Interviewer: What is the target, and where does the antibody sit on it?

Designer: It is a winged helix-turn-helix domain-containing protein from Bacteroidales, possibly just one domain of it. The site spans helices, strands and loops, mixing charged and hydrophobic side chains. All structures here are computed rather than measured, so every effect on binding is a prediction.

Interviewer: The target sequence is: MDKTTIGVNAGIVWRTIDSSGRAWKYEELKKETKLSDRDLNAAIGWLARENKIEFDSEMPDGEEVMHVEMNVYF

The starting antibody Fv is: VH: EVQLVQSGAEVKKPGASVKVSCKASGYDFSYYKMHWVRQAPGQGLEWIGYILPVVGKPTYRRKFQGRVTMTADTSTSTVYMELSSLRSEDTAVYYCARVGASSGGRGHLHYWGQGTLVTVSS VL: DVQVTQSPSSLSASVGDRVTITCRSSQSLLYDTGKNVLSWYLHKPGKAPQLLIYEASTRASGVPDRFSGSGSGTDFTLTISSLQPEDFATYYCQQGLKNPWTFGQGTKVEIK

How do they meet?

Designer: I mark binder residues HC for the heavy chain and LC for the light, numbered sequentially along each; unmarked residues are the target's. HC Y31 lies against R22, A23 and K25, while HC W47, HC Y50, LC N99 and LC W101 gather around M70. HC R106 forms a salt bridge with D18. This design is our first reference, and each round edits the best design so far.

Interviewer: Is the first round, HC L52H with LC D32W, expected to keep, gain or lose binding?

Designer: It is likely to lose a great deal. In the reference, HC L52 rests on A23 and H67, and LC D32 on F74. The variant has no reliable pose, so I cannot tell whether the more polar histidine or the bulky tryptophan is responsible. Neither is kept.

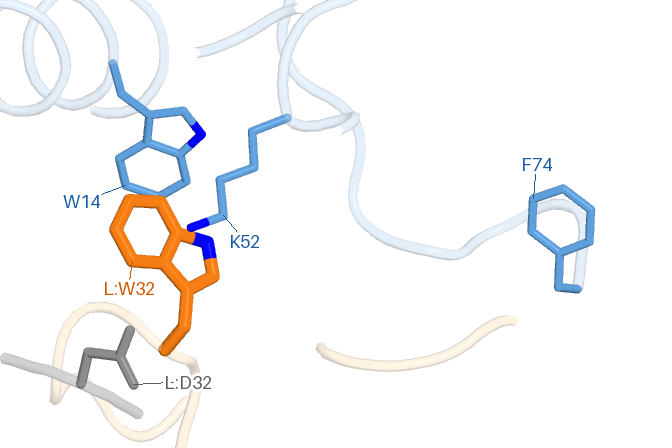
LC D32W is shown near W14, K52 and F74, with the old side chain gray, the new one orange and target residues blue. In every panel, a dashed line is a polar contact in that particular model; the description keeps to bonds found in a majority of the models.

Interviewer: Which way does predicted binding move with HC Y32F?

Designer: It stays about flat. This CDR-H1 tyrosine leans on R22, and phenylalanine keeps that contact while also reaching G21. The ring seems to serve without its hydroxyl. The reference stands.

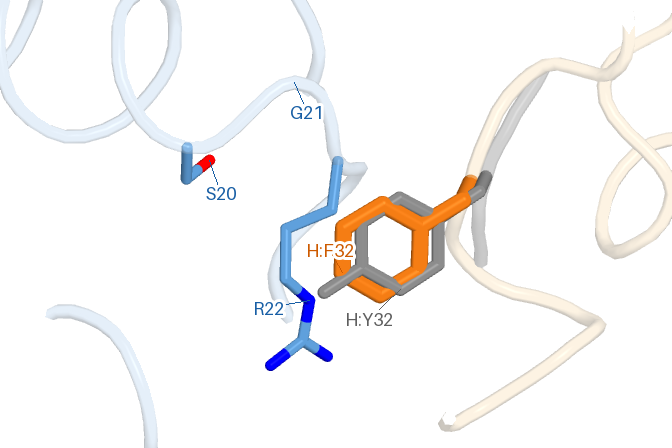
HC Y32F is shown beside target S20, G21 and R22.

Interviewer: For HC V55W with LC K98T, what is the direction of any change?

Designer: Downward: modelled binding deteriorates. HC V55 sits against D56, whereas LC K98 only grazes N71. Tryptophan may be too large for the valine's place, but the variant cannot be positioned with confidence and the edits come together. Both are dropped.

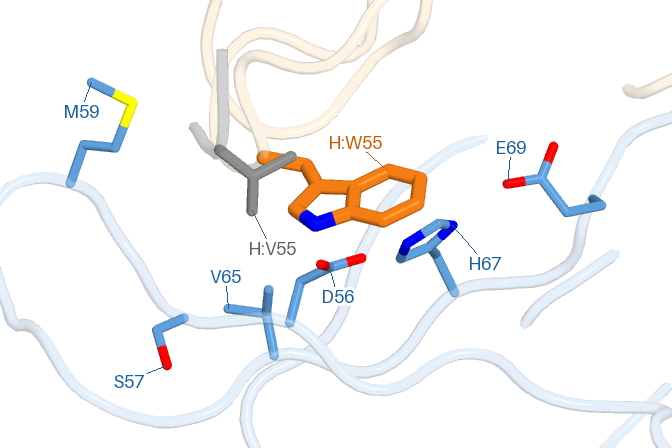
HC V55W is laid onto the earlier design's pose, near target D56, H67 and E69.

Interviewer: Should HC V54W keep, gain or lose binding?

Designer: It is predicted to lose heavily. This CDR-H2 valine contacts E58 and makes a backbone hydrogen bond with M59. No dependable pose emerges with tryptophan, which suggests that a large ring is hard to accommodate beside this target loop. The reference is unchanged.

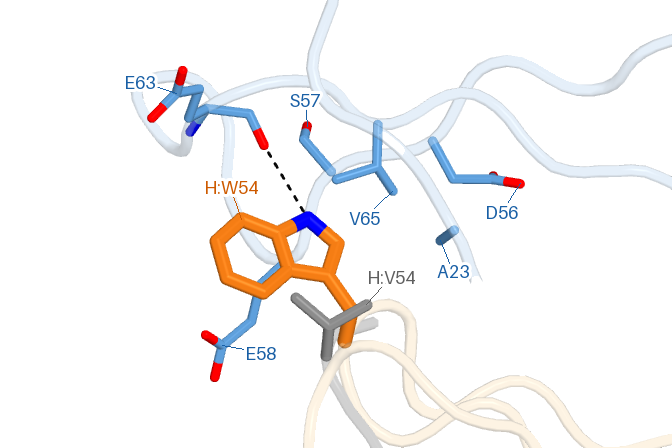
HC V54W is shown among target D56, E58, E63 and V65.

Interviewer: Where does binding go with HC R106M?

Designer: Hardly anywhere, by prediction. The CDR-H3 arginine pairs with D18, lies against W14 and Y73, and hydrogen-bonds to the backbone of M70 and V72. Methionine trades all that for contact with S19. LC L97 also lets go of Y73, while HC K33 gains packing and a backbone hydrogen bond with G21, which may compensate. The edit is not adopted.

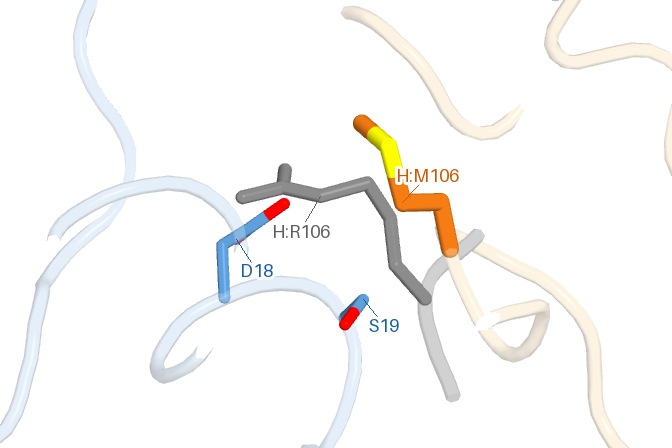
HC R106M is shown by target D18 and S19, with the old binder laid onto the new pose.

Interviewer: What change, if any, follows HC S102I?

Designer: Predicted binding improves. Serine brushes S19 and S20, and isoleucine only brushes S19, so local contacts do not explain it. Elsewhere, HC Y31 exchanges R22 for V65 and HC K33 engages G21, while hydrogen bonds from HC Y50 to E69 and HC V54 to M59 disappear. The binder may be settling differently. This becomes the reference.

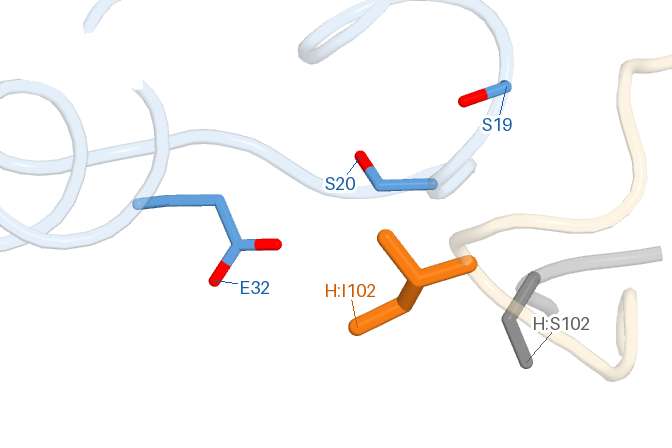
HC S102I is shown with target S19, S20 and E32.

Interviewer: Would HC Y31W, LC Y31N and LC K98Y together keep, gain or lose binding?

Designer: They are likely to lose a lot. HC Y31 contacts A23, K25, E58 and V65, with hydrogen bonds to A23 and E58. LC Y31 lies on W14 and R15, and LC K98 skims Y73. Replacing both well-engaged tyrosines is plausibly costly, but without a trustworthy pose or separate edits I cannot assign blame. None carries forward.

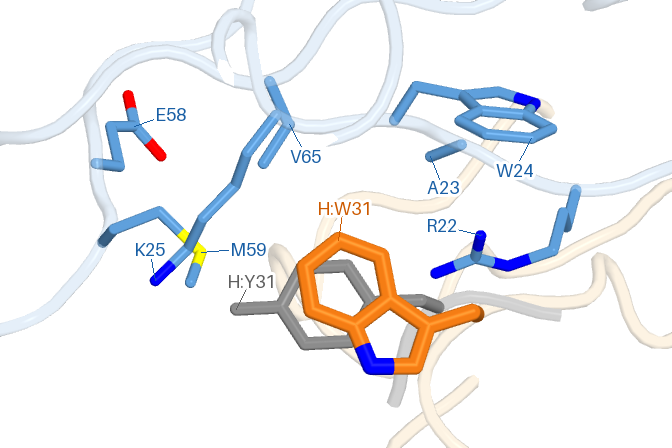
HC Y31W is shown among target A23, K25, E58 and V65.

Interviewer: Which direction does modelled binding take with HC V54G?

Designer: Upward. Valine presses on E58, whereas glycine makes only glancing contact with E58, M59 and P60. HC Y31 now reaches M59 and moves its hydrogen bond from E58 to D61, and framework residue HC T74 meets P60, though LC T33 leaves R15. Removing the side chain probably lets the target loop fit against neighbouring binder residues. The edit joins the reference.

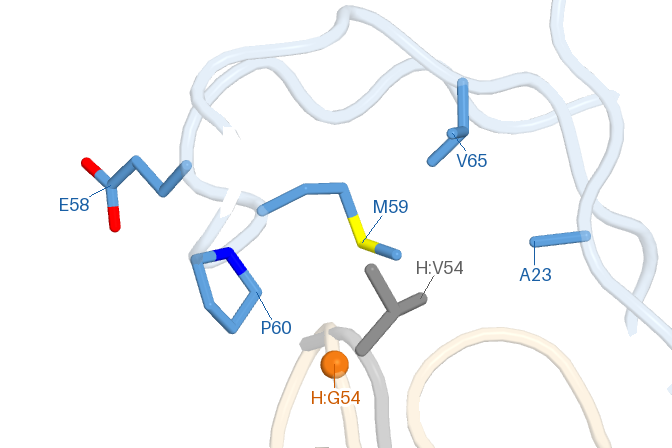
HC V54G is shown beside target E58, M59 and P60.

Interviewer: For LC W101Y, is there a shift in either direction?

Designer: No real change in binding is predicted. Either ring at this CDR-L3 position rests on M70, and LC T33 regains R15. Aromatic faces suit methionine's polarizable side chain, and the smaller ring appears sufficient. The reference keeps tryptophan.

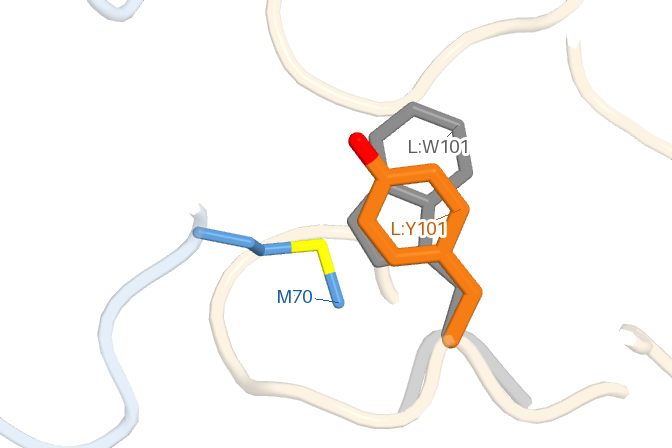
LC W101Y is shown with target M70.

Interviewer: Is HC A101G with HC R106K expected to keep, gain or lose binding?

Designer: It is likely to gain. HC A101 has no lasting target contact, and glycine just grazes S20. Lysine preserves the arginine's salt bridge to D18 and its contact with S19. Such similar contacts do not explain the gain; CDR-H3 may sit more comfortably, but neither edit can take the credit alone. Both enter the reference.

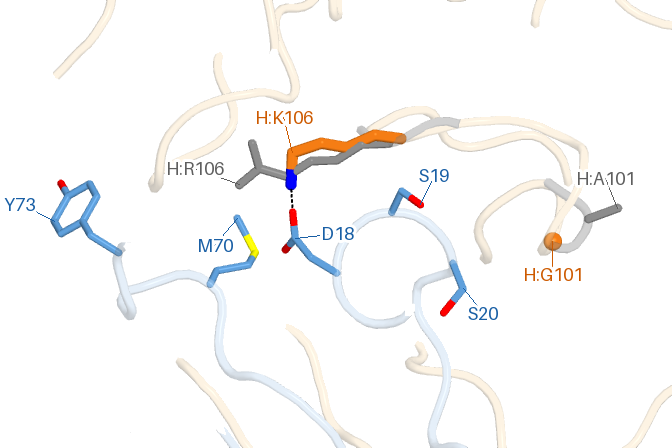
HC R106K and HC A101G are shown near target D18, S19 and S20.

Interviewer: Which way does binding move with HC S103P, HC G105I and LC K98E?

Designer: Upward, in the prediction. HC S103 has no consistent partner, but proline settles against W24 and E32. HC position 105 still only skims S19, as LC position 98 does Y73. The HC G104 backbone gains a hydrogen bond to S19, while HC Y31 loses contact with R22 and LC N99 its hydrogen bond to N71. Proline could help by stiffening the loop and offering a nonpolar ring to W24, though its effect is not isolated. All three pass into the reference.

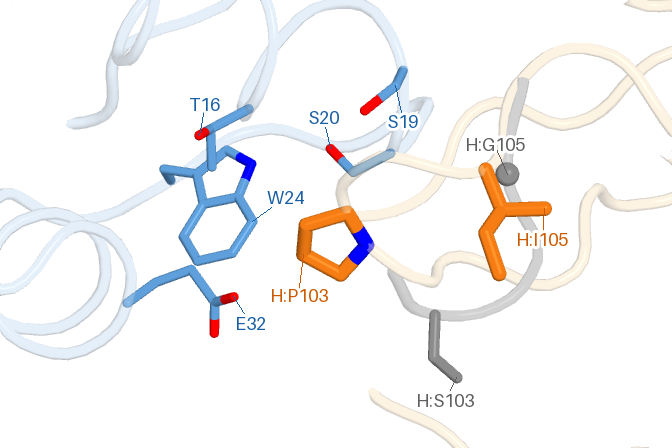
HC S103P and HC G105I are shown near target S19, W24 and E32, with the old binder laid onto the new pose.

Interviewer: For HC Y32T with HC G54Y, what is the direction of any change?

Designer: Steeply downward for computed binding. Threonine scarcely reaches G21 and R22, where the ring lay against R22. The new tyrosine contacts S57, E58 and V65 and hydrogen-bonds to the backbone of E58 and E63. However, HC S30 loses P60, and HC Y31 loses packing on A23 and M59. The added bulk may displace its neighbours, although the missing ring could also matter. Neither edit stays.

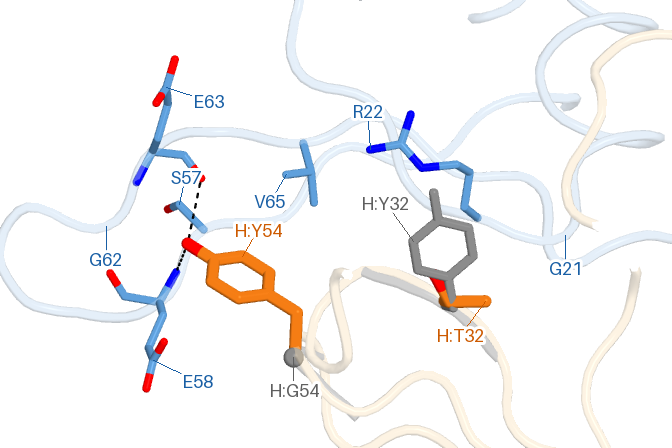
HC G54Y and HC Y32T are shown with target R22, E58, E63 and V65.

Interviewer: Does HC K57Y keep, gain or lose binding?

Designer: It is likely to keep it. The CDR-H2 lysine forms a salt bridge with E69, while tyrosine finds no stable contact, and LC N99 slips off N71. HC K33 takes up a salt bridge with E69, which may cover for the missing charge. The reference retains lysine.

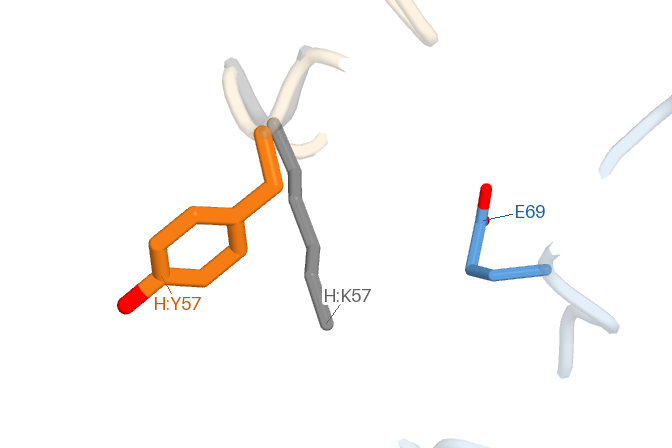
HC K57Y is shown near target E69.

Interviewer: Where does predicted binding go with HC S30F, HC G104L and HC I105L?

Designer: Far down. Phenylalanine keeps the serine's contact with P60 and adds D61. HC L104 retains the backbone hydrogen bond to S19 and adds R15, while HC L105, like isoleucine, hardly meets S19. Meanwhile HC Y31 loses packing on K25, and HC K57 on E69. Larger side chains may unsettle the fit, but the contacts do not single out a cause. All three are discarded.

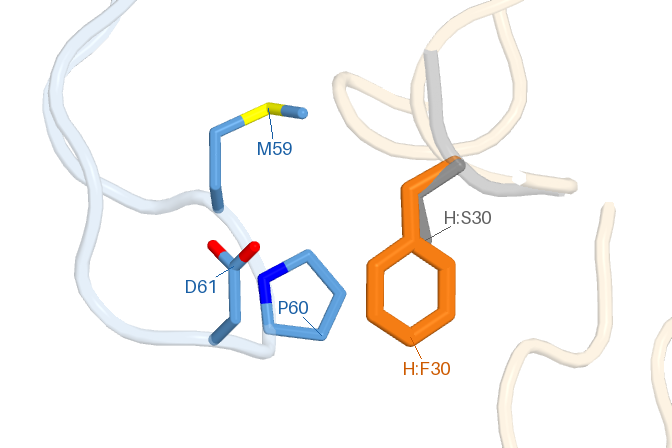
HC S30F is shown beside target M59, P60 and D61.

Interviewer: What change, if any, comes with HC P103V?

Designer: Essentially none in modelled binding. Valine covers W24 and E32 as proline does, and also reaches T16. That suggests a compact nonpolar side chain is enough here, without proline's particular rigidity. Proline remains in the reference.

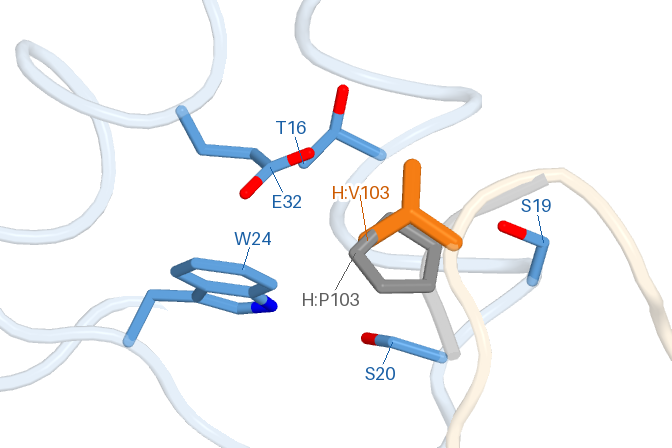
HC P103V is shown with target T16, W24 and E32.

Interviewer: Is HC G54W expected to keep, gain or lose binding?

Designer: It is likely to lose badly. Where glycine only brushes the target loop, tryptophan presses on E58, E63 and V65. HC S30 loses P60, and HC Y31 gives up M59 and its hydrogen bond to D61, gaining one to K25. This lone edit supports the inference that bulk here disrupts the fit of CDR-H1 against that loop. Glycine stays.

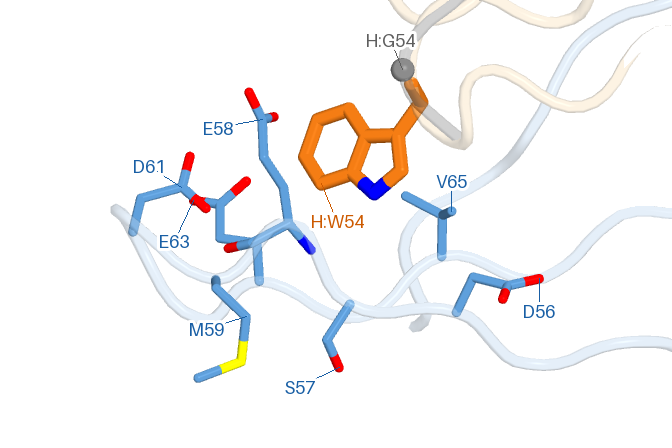
HC G54W is shown among target E58, M59, E63 and V65.

Interviewer: Which design comes out best overall?

Designer: The one carrying HC V54G, HC A101G, HC S102I, HC S103P, HC G105I, HC R106K and LC K98E. Its predicted binding is far better than the starting design's, and its interface is modelled with confidence.

Its sequence is: VH: EVQLVQSGAEVKKPGASVKVSCKASGYDFSYYKMHWVRQAPGQGLEWIGYILPGVGKPTYRRKFQGRVTMTADTSTSTVYMELSSLRSEDTAVYYCARVGGIPGIKGHLHYWGQGTLVTVSS VL: DVQVTQSPSSLSASVGDRVTITCRSSQSLLYDTGKNVLSWYLHKPGKAPQLLIYEASTRASGVPDRFSGSGSGTDFTLTISSLQPEDFATYYCQQGLENPWTFGQGTKVEIK

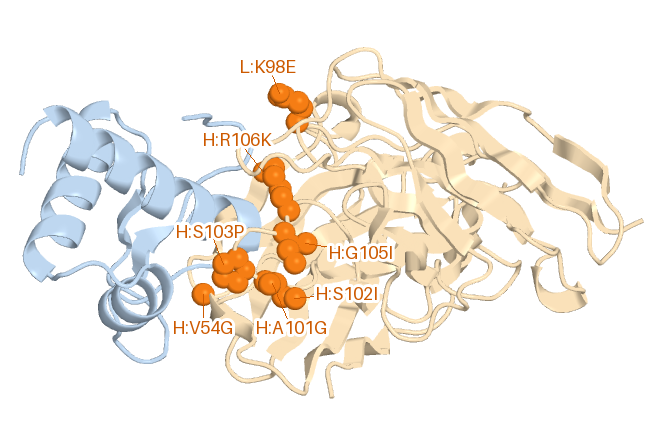
The whole final complex shows the target in pale blue and the binder in pale orange, with side chains that differ from the start as orange spheres.

Interviewer: What does this target want from a binder?

Designer: The predictions favor a tyrosine at HC 31, lying against A23, K25, M59 and V65 and hydrogen-bonding to D61, with glycine at HC 54 apparently leaving room for the target loop. They keep aromatics around M70, at HC 47, HC 50 and LC 101, the last accepting tryptophan or tyrosine. HC 32 accepts tyrosine or phenylalanine against R22, while LC Y31 and LC D32 hold R15.

In CDR-H3, they favor isoleucine at HC 102 and, as parts of combined edits, a compact nonpolar residue at HC 103 facing W24 and lysine at HC 106 facing D18. Individual salt bridges look negotiable: removing the charge at HC 57 or HC 106 changes predicted binding little, perhaps because HC K33 finds new contacts.

Above all, they disfavor large aromatics at HC 54. Combinations that replace HC L52 or both tyrosines at HC 31 and LC 31, or that enlarge HC 30, HC 55 or HC 104, also fare poorly, though individual blame is uncertain. A side chain that adds contacts of its own can still lower predicted binding when its neighbours lose theirs.